Q: Which surface of the target does this binder cover? The target is dual specificity protein phosphatase 1 from Blepharisma stoltei, and the binder is a helical miniprotein of 93 residues.

Target: MESAADPEIKNLEEPLPGVPNDEKMMKLMVQIRMILALKYAKTDNQPSEVLENLYIGSVGAAMCKKNLKDLGITHILIVADQLAPAFPEEFIYKQINILDSPDSNIIDTFTDAFQFIDQGRAQGKVLVHCFAGKSRSGTICIGYVMKERNCSLLDAFRYVREKRDAVLPNTGFMNQLKRYESVLNPN

Starting binder: MDYKDLFKLFLNLDEDNPEEYEYLSEMANEELKKILDEMKEYLRKQAPKNSSEIYDEYFKLVDEMKKAVGSEDFAFIIESMLDKLYLMAFLRQ

A: Mainly a helix running through the target's Met25, Leu28, Met29, Ile32, Leu36 and Leu38, a greasy stretch flanked by lysines. All structures and binding changes here come from computation, not from experiment.

Q: The binder's Phe10, in helix 1, touches the target's Leu38 and Lys42, and Glu31, in helix 2, touches target Ile35. Is F10L+E31D expected to keep, gain or lose binding?

A: Likely to keep it, so the starting design remains the incumbent, the best so far. Leu10 retains target Leu38 and trades Lys42 for Met63, while the shorter Asp31 only grazes Ile35. Gains and losses may cancel.

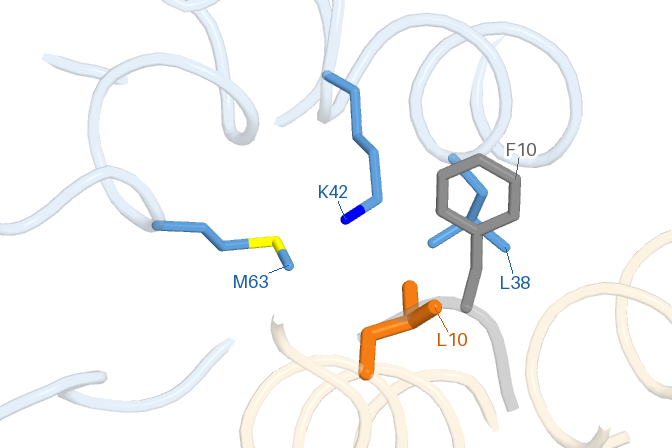
F10L, with the old side chain gray, the new one orange, and target Leu38, Lys42 and Met63 blue. Dashes in these pictures mark polar contacts in a single prediction; the description keeps to bonds found in a majority of the models.

Q: In binder helix 4, Glu79 touches target Leu36 and forms a salt bridge with Lys134, while Leu85 meets target Met29. True or false: E79F+L85S would boost affinity.

A: False; predicted affinity goes down, and the incumbent stays. The binder shifts, with Phe79 against target Arg33, Leu36 and Phe131, and Ser85 lacking a steady partner. Losing the salt bridge or the leucine's packing could be responsible, but the swaps cannot be separated.

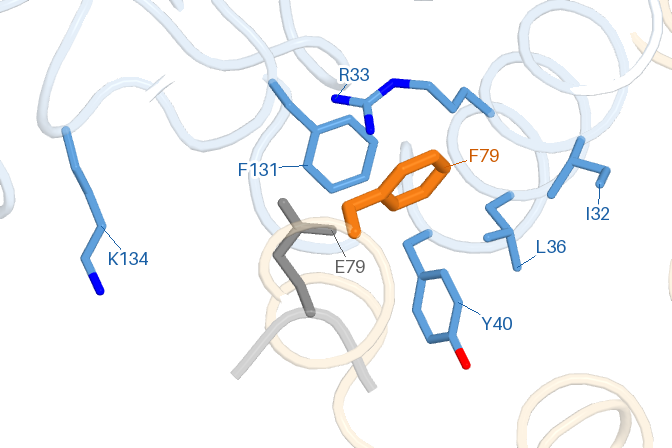
E79F beside target Arg33, Leu36, Phe131 and Lys134.

Q: In binder helix 1, Phe7 and Phe10 both lean on target Leu38, the latter also on Lys42. Say we make F7K+F10Y. Gain, loss, or no real change?

A: A predicted gain, making this the incumbent. The binder repositions: Lys7 lies against target Met34 and Leu38, Tyr10 keeps both partners, and binder Phe76 reaches target Lys134. More polar side chains may suit this edge of the greasy patch, though neither swap can take sole credit.

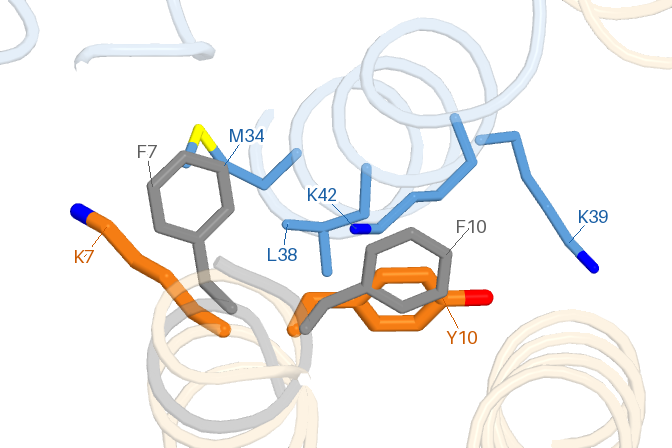
F7K+F10Y near target Met34, Leu38 and Lys42, with the old binder laid onto the new pose.

Q: Binder Glu79 now pairs with target Arg33 and touches Phe131. What happens to binding with E79N?

A: It is predicted to be roughly unchanged, and the swap is dropped. Asn79 hydrogen-bonds to target Arg33 and still touches Phe131, suggesting that the negative charge is dispensable.

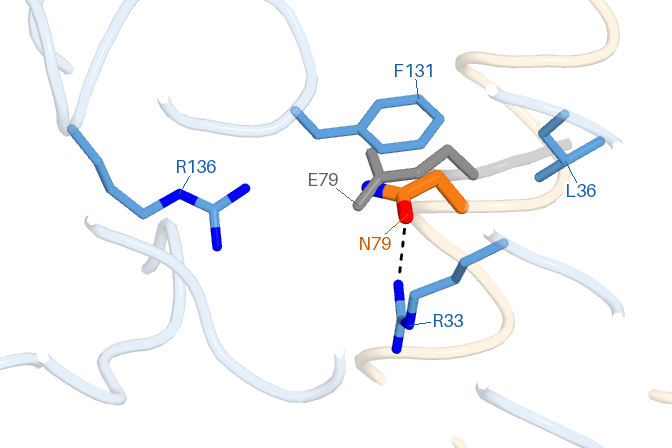
E79N among target Arg33, Leu36, Phe131 and Arg136.

Q: Tyr86, in binder helix 4, rests on target Met26, Met29 and Leu99. What is the effect of Y86V?

A: Neutral, as modelled, so tyrosine stays. Val86 touches target Gly18 and Met29; perhaps a small hydrophobic group on that methionine suffices.

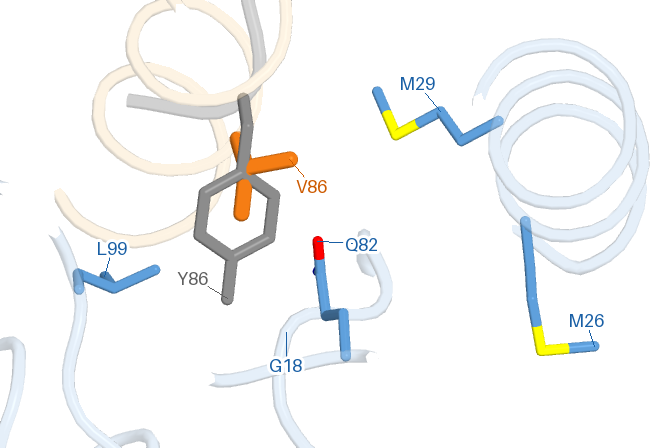
Y86V with target Gly18, Met26, Met29 and Leu99.

Q: Its neighbor Leu87 has no steady contact with the target. Should L87A keep, gain or lose binding?

A: It is expected to gain, and the swap joins the incumbent. Ala87 just brushes target Leu99, while binder Asp83 acquires a salt bridge to target Arg136. Removing bulk may let helix 4 settle better.

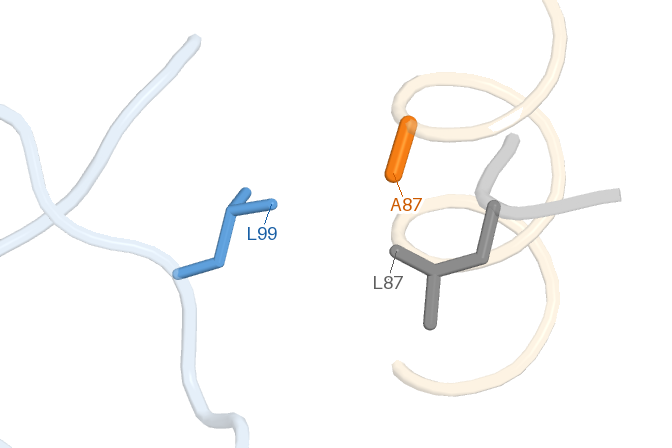
L87A beside target Leu99.

Q: Further along that helix, Phe90 contacts target Asn21, Met25, Met26 and Met29. True or false: F90R would raise affinity.

A: False; computed affinity stays level, and Phe90 remains. Arg90 gives up those contacts for a salt bridge with target Asp81, which may offset the lost packing.

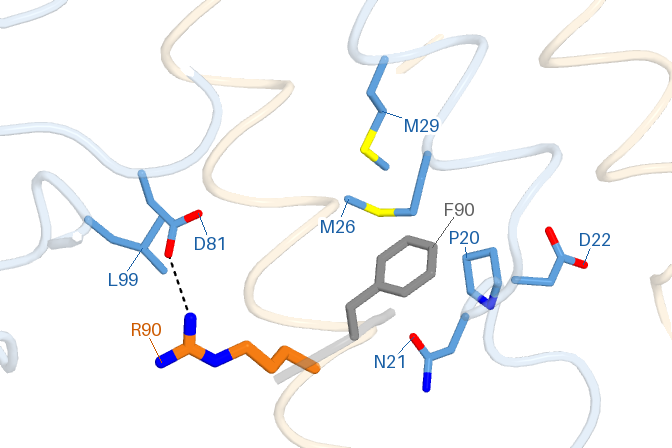
F90R near target Asn21, Met26, Met29 and Asp81.

Q: Phe76, also in binder helix 4, sits against target Ala132 and Lys134. Suppose we introduce F76V. Gain, loss, or no real change?

A: A predicted loss, so Phe76 stays. Val76 keeps target Lys134 and adds packing and a backbone hydrogen bond with Tyr40, but loses Ala132. The broad ring probably covers this surface better than a short, branched side chain.

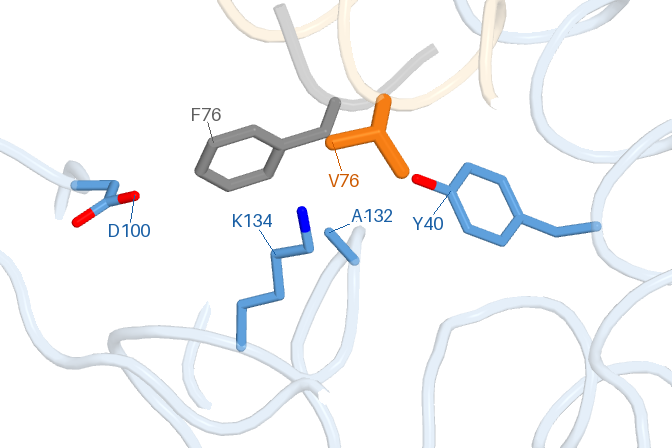
F76V with target Tyr40, Ala132 and Lys134.

Q: Met39, in binder helix 2, nestles among target Met25, Leu28, Met29 and Ile32. What happens if we go with M39K?

A: Predicted binding gets far weaker, and the swap is discarded. No reliable arrangement of the complex emerges, so the new contacts are unknown. The likely trouble is burying a charge among hydrophobic residues that cannot replace its surrounding water.

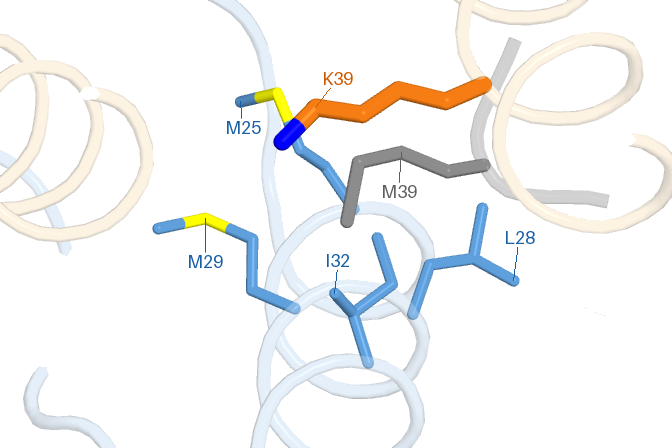
M39K with target Met25, Leu28, Met29 and Ile32.

Q: In binder helix 4, Ile78 touches target Leu36, and Leu82 touches target Met29, Ile32 and Arg33. What is the effect of I78V+L82Y?

A: Negative, by prediction; neither swap is kept. Val78 meets target Ile32 and Leu36, while Tyr82 lies on Met26, Met29 and Arg33 and hydrogen-bonds to target Gln82. The binder shifts, and its Met39 loses target Ile32. The larger ring may disturb the central packing, although the valine could contribute.

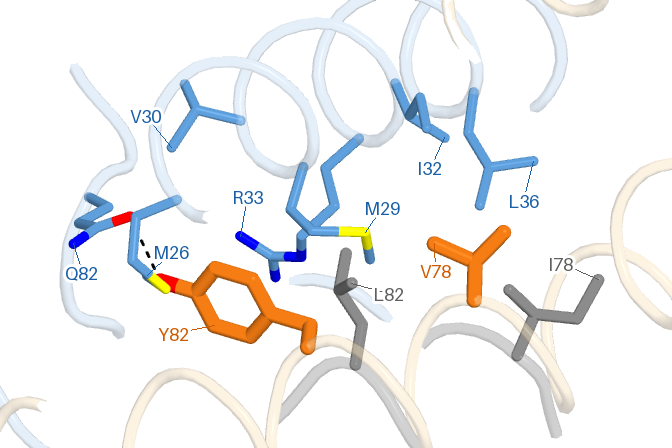
I78V+L82Y facing target Met29, Ile32, Arg33, Leu36 and Gln82.

Q: Binder Tyr86 currently touches target Met26, Met29 and Gln82. Is Y86L expected to keep, gain or lose binding?

A: Likely to keep it, leaving the incumbent in place. Leu86 holds the same partners and adds target Leu99. As with valine, the aromatic ring seems optional.

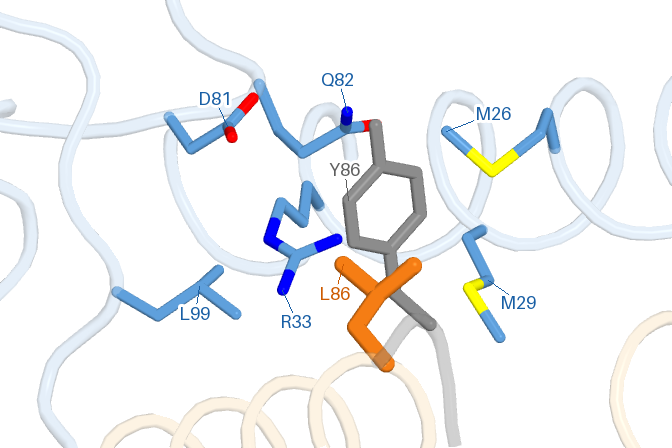
Y86L among target Met26, Met29, Gln82 and Leu99.

Q: The binder's Leu36, in helix 2, touches target Ile32, while its Glu79 touches target Phe131 and now pairs with Arg136. True or false: L36S+E79M would boost affinity.

A: False; predicted affinity falls sharply, and the incumbent stands. Ser36 has no lasting contact, Met79 touches target Phe131 without the salt bridge, and binder Met39 loses target Met29. Weaker hydrophobic packing or the lost charge pair could explain it; this variant alone cannot say which.

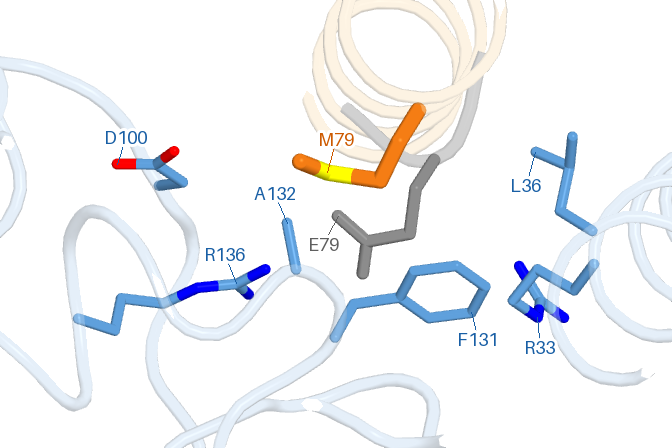
E79M near target Arg33, Leu36, Phe131 and Arg136.

Q: Tyr55, in binder helix 3, skims target Gly18, Val19 and Pro20. Say we make Y55M. Gain, loss, or no real change?

A: No real change is predicted, so Tyr55 stays. Met55 only grazes target Pro20, and the position probably contributes little with either residue.

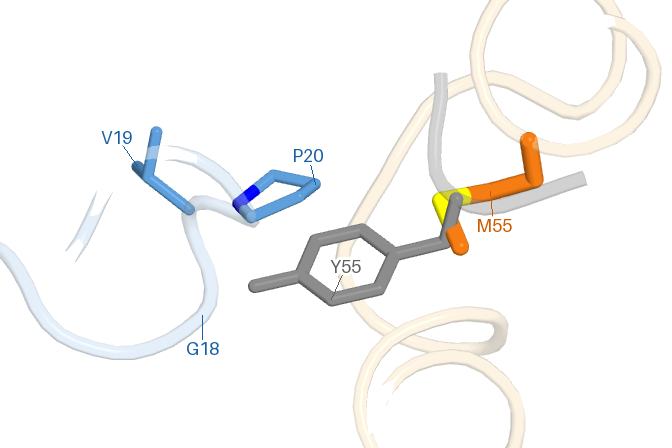
Y55M beside target Gly18, Val19 and Pro20.

Q: Next to it, binder Ile54 makes no consistent target contact. What happens with I54N?

A: Nothing much, as modelled, and the swap is left out. Asn54 also lacks a steady partner, presumably because it lies outside the interface.

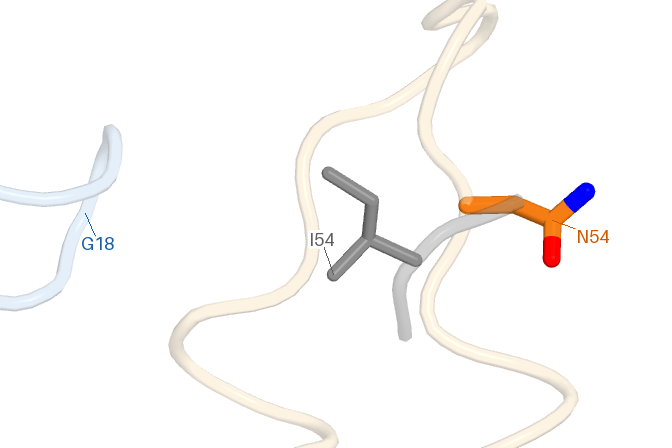
I54N with target Gly18.

Q: Binder Glu79 still touches target Phe131 and pairs with Arg136. What is the effect of E79M alone?

A: Positive, in the prediction, and this becomes the incumbent. Met79 lies against target Arg33, Leu36 and Phe131, where a flexible hydrophobic chain may be worth more than the salt bridge. Binder Tyr3 and Leu6 also pick up target Ile35. This points to L36S as the damaging half of the earlier pair.

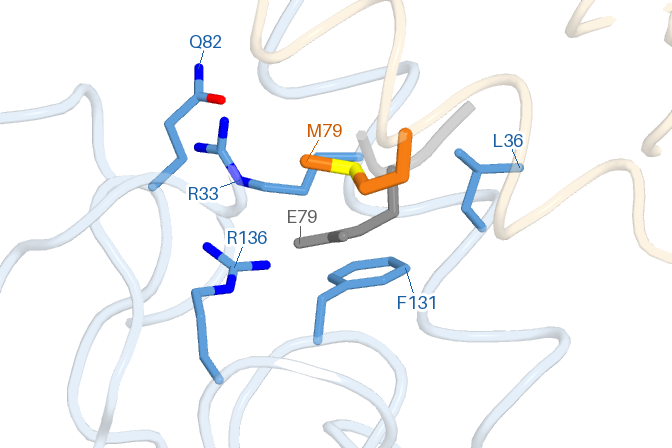
E79M among target Arg33, Leu36, Gln82, Phe131 and Arg136.

Q: Which design comes out best overall?

A: The one carrying F7K+F10Y+E79M+L87A. It is predicted to bind far better than the start, with a confidently modelled interface.

Final binder: MDYKDLKKLYLNLDEDNPEEYEYLSEMANEELKKILDEMKEYLRKQAPKNSSEIYDEYFKLVDEMKKAVGSEDFAFIIMSMLDKLYAMAFLRQ

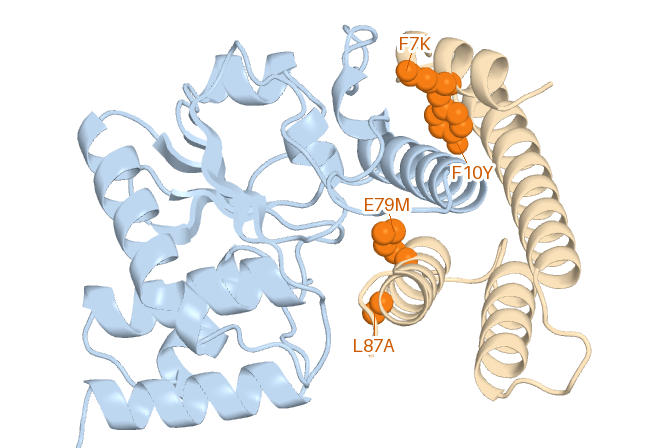
The final complex, with the target pale blue, the binder pale orange and the changed side chains as orange spheres.

Q: What does this target want from a binder?

A: The predictions favor hydrophobic cover for the target helix from Met25 to Leu36. Binder Met39 and, by inference, binder Leu36 matter most among the positions tried. Binder Ile78, Leu82 and Leu85 line the same patch and seem worth keeping, though each changes only in a paired variant.

Around that core, the favored binder has a large ring at 76, methionine at 79 facing target Phe131, a small residue at 87, and Lys7 together with Tyr10. Its position 86 accepts smaller hydrophobic residues, 90 accepts arginine, and the swaps at 54 and 55 make little difference.

The predictions argue against burying a charge at binder position 39, putting a small polar residue at 36, or shrinking 76 to valine. An added hydrogen bond is no assurance of better predicted binding when the packing around it changes.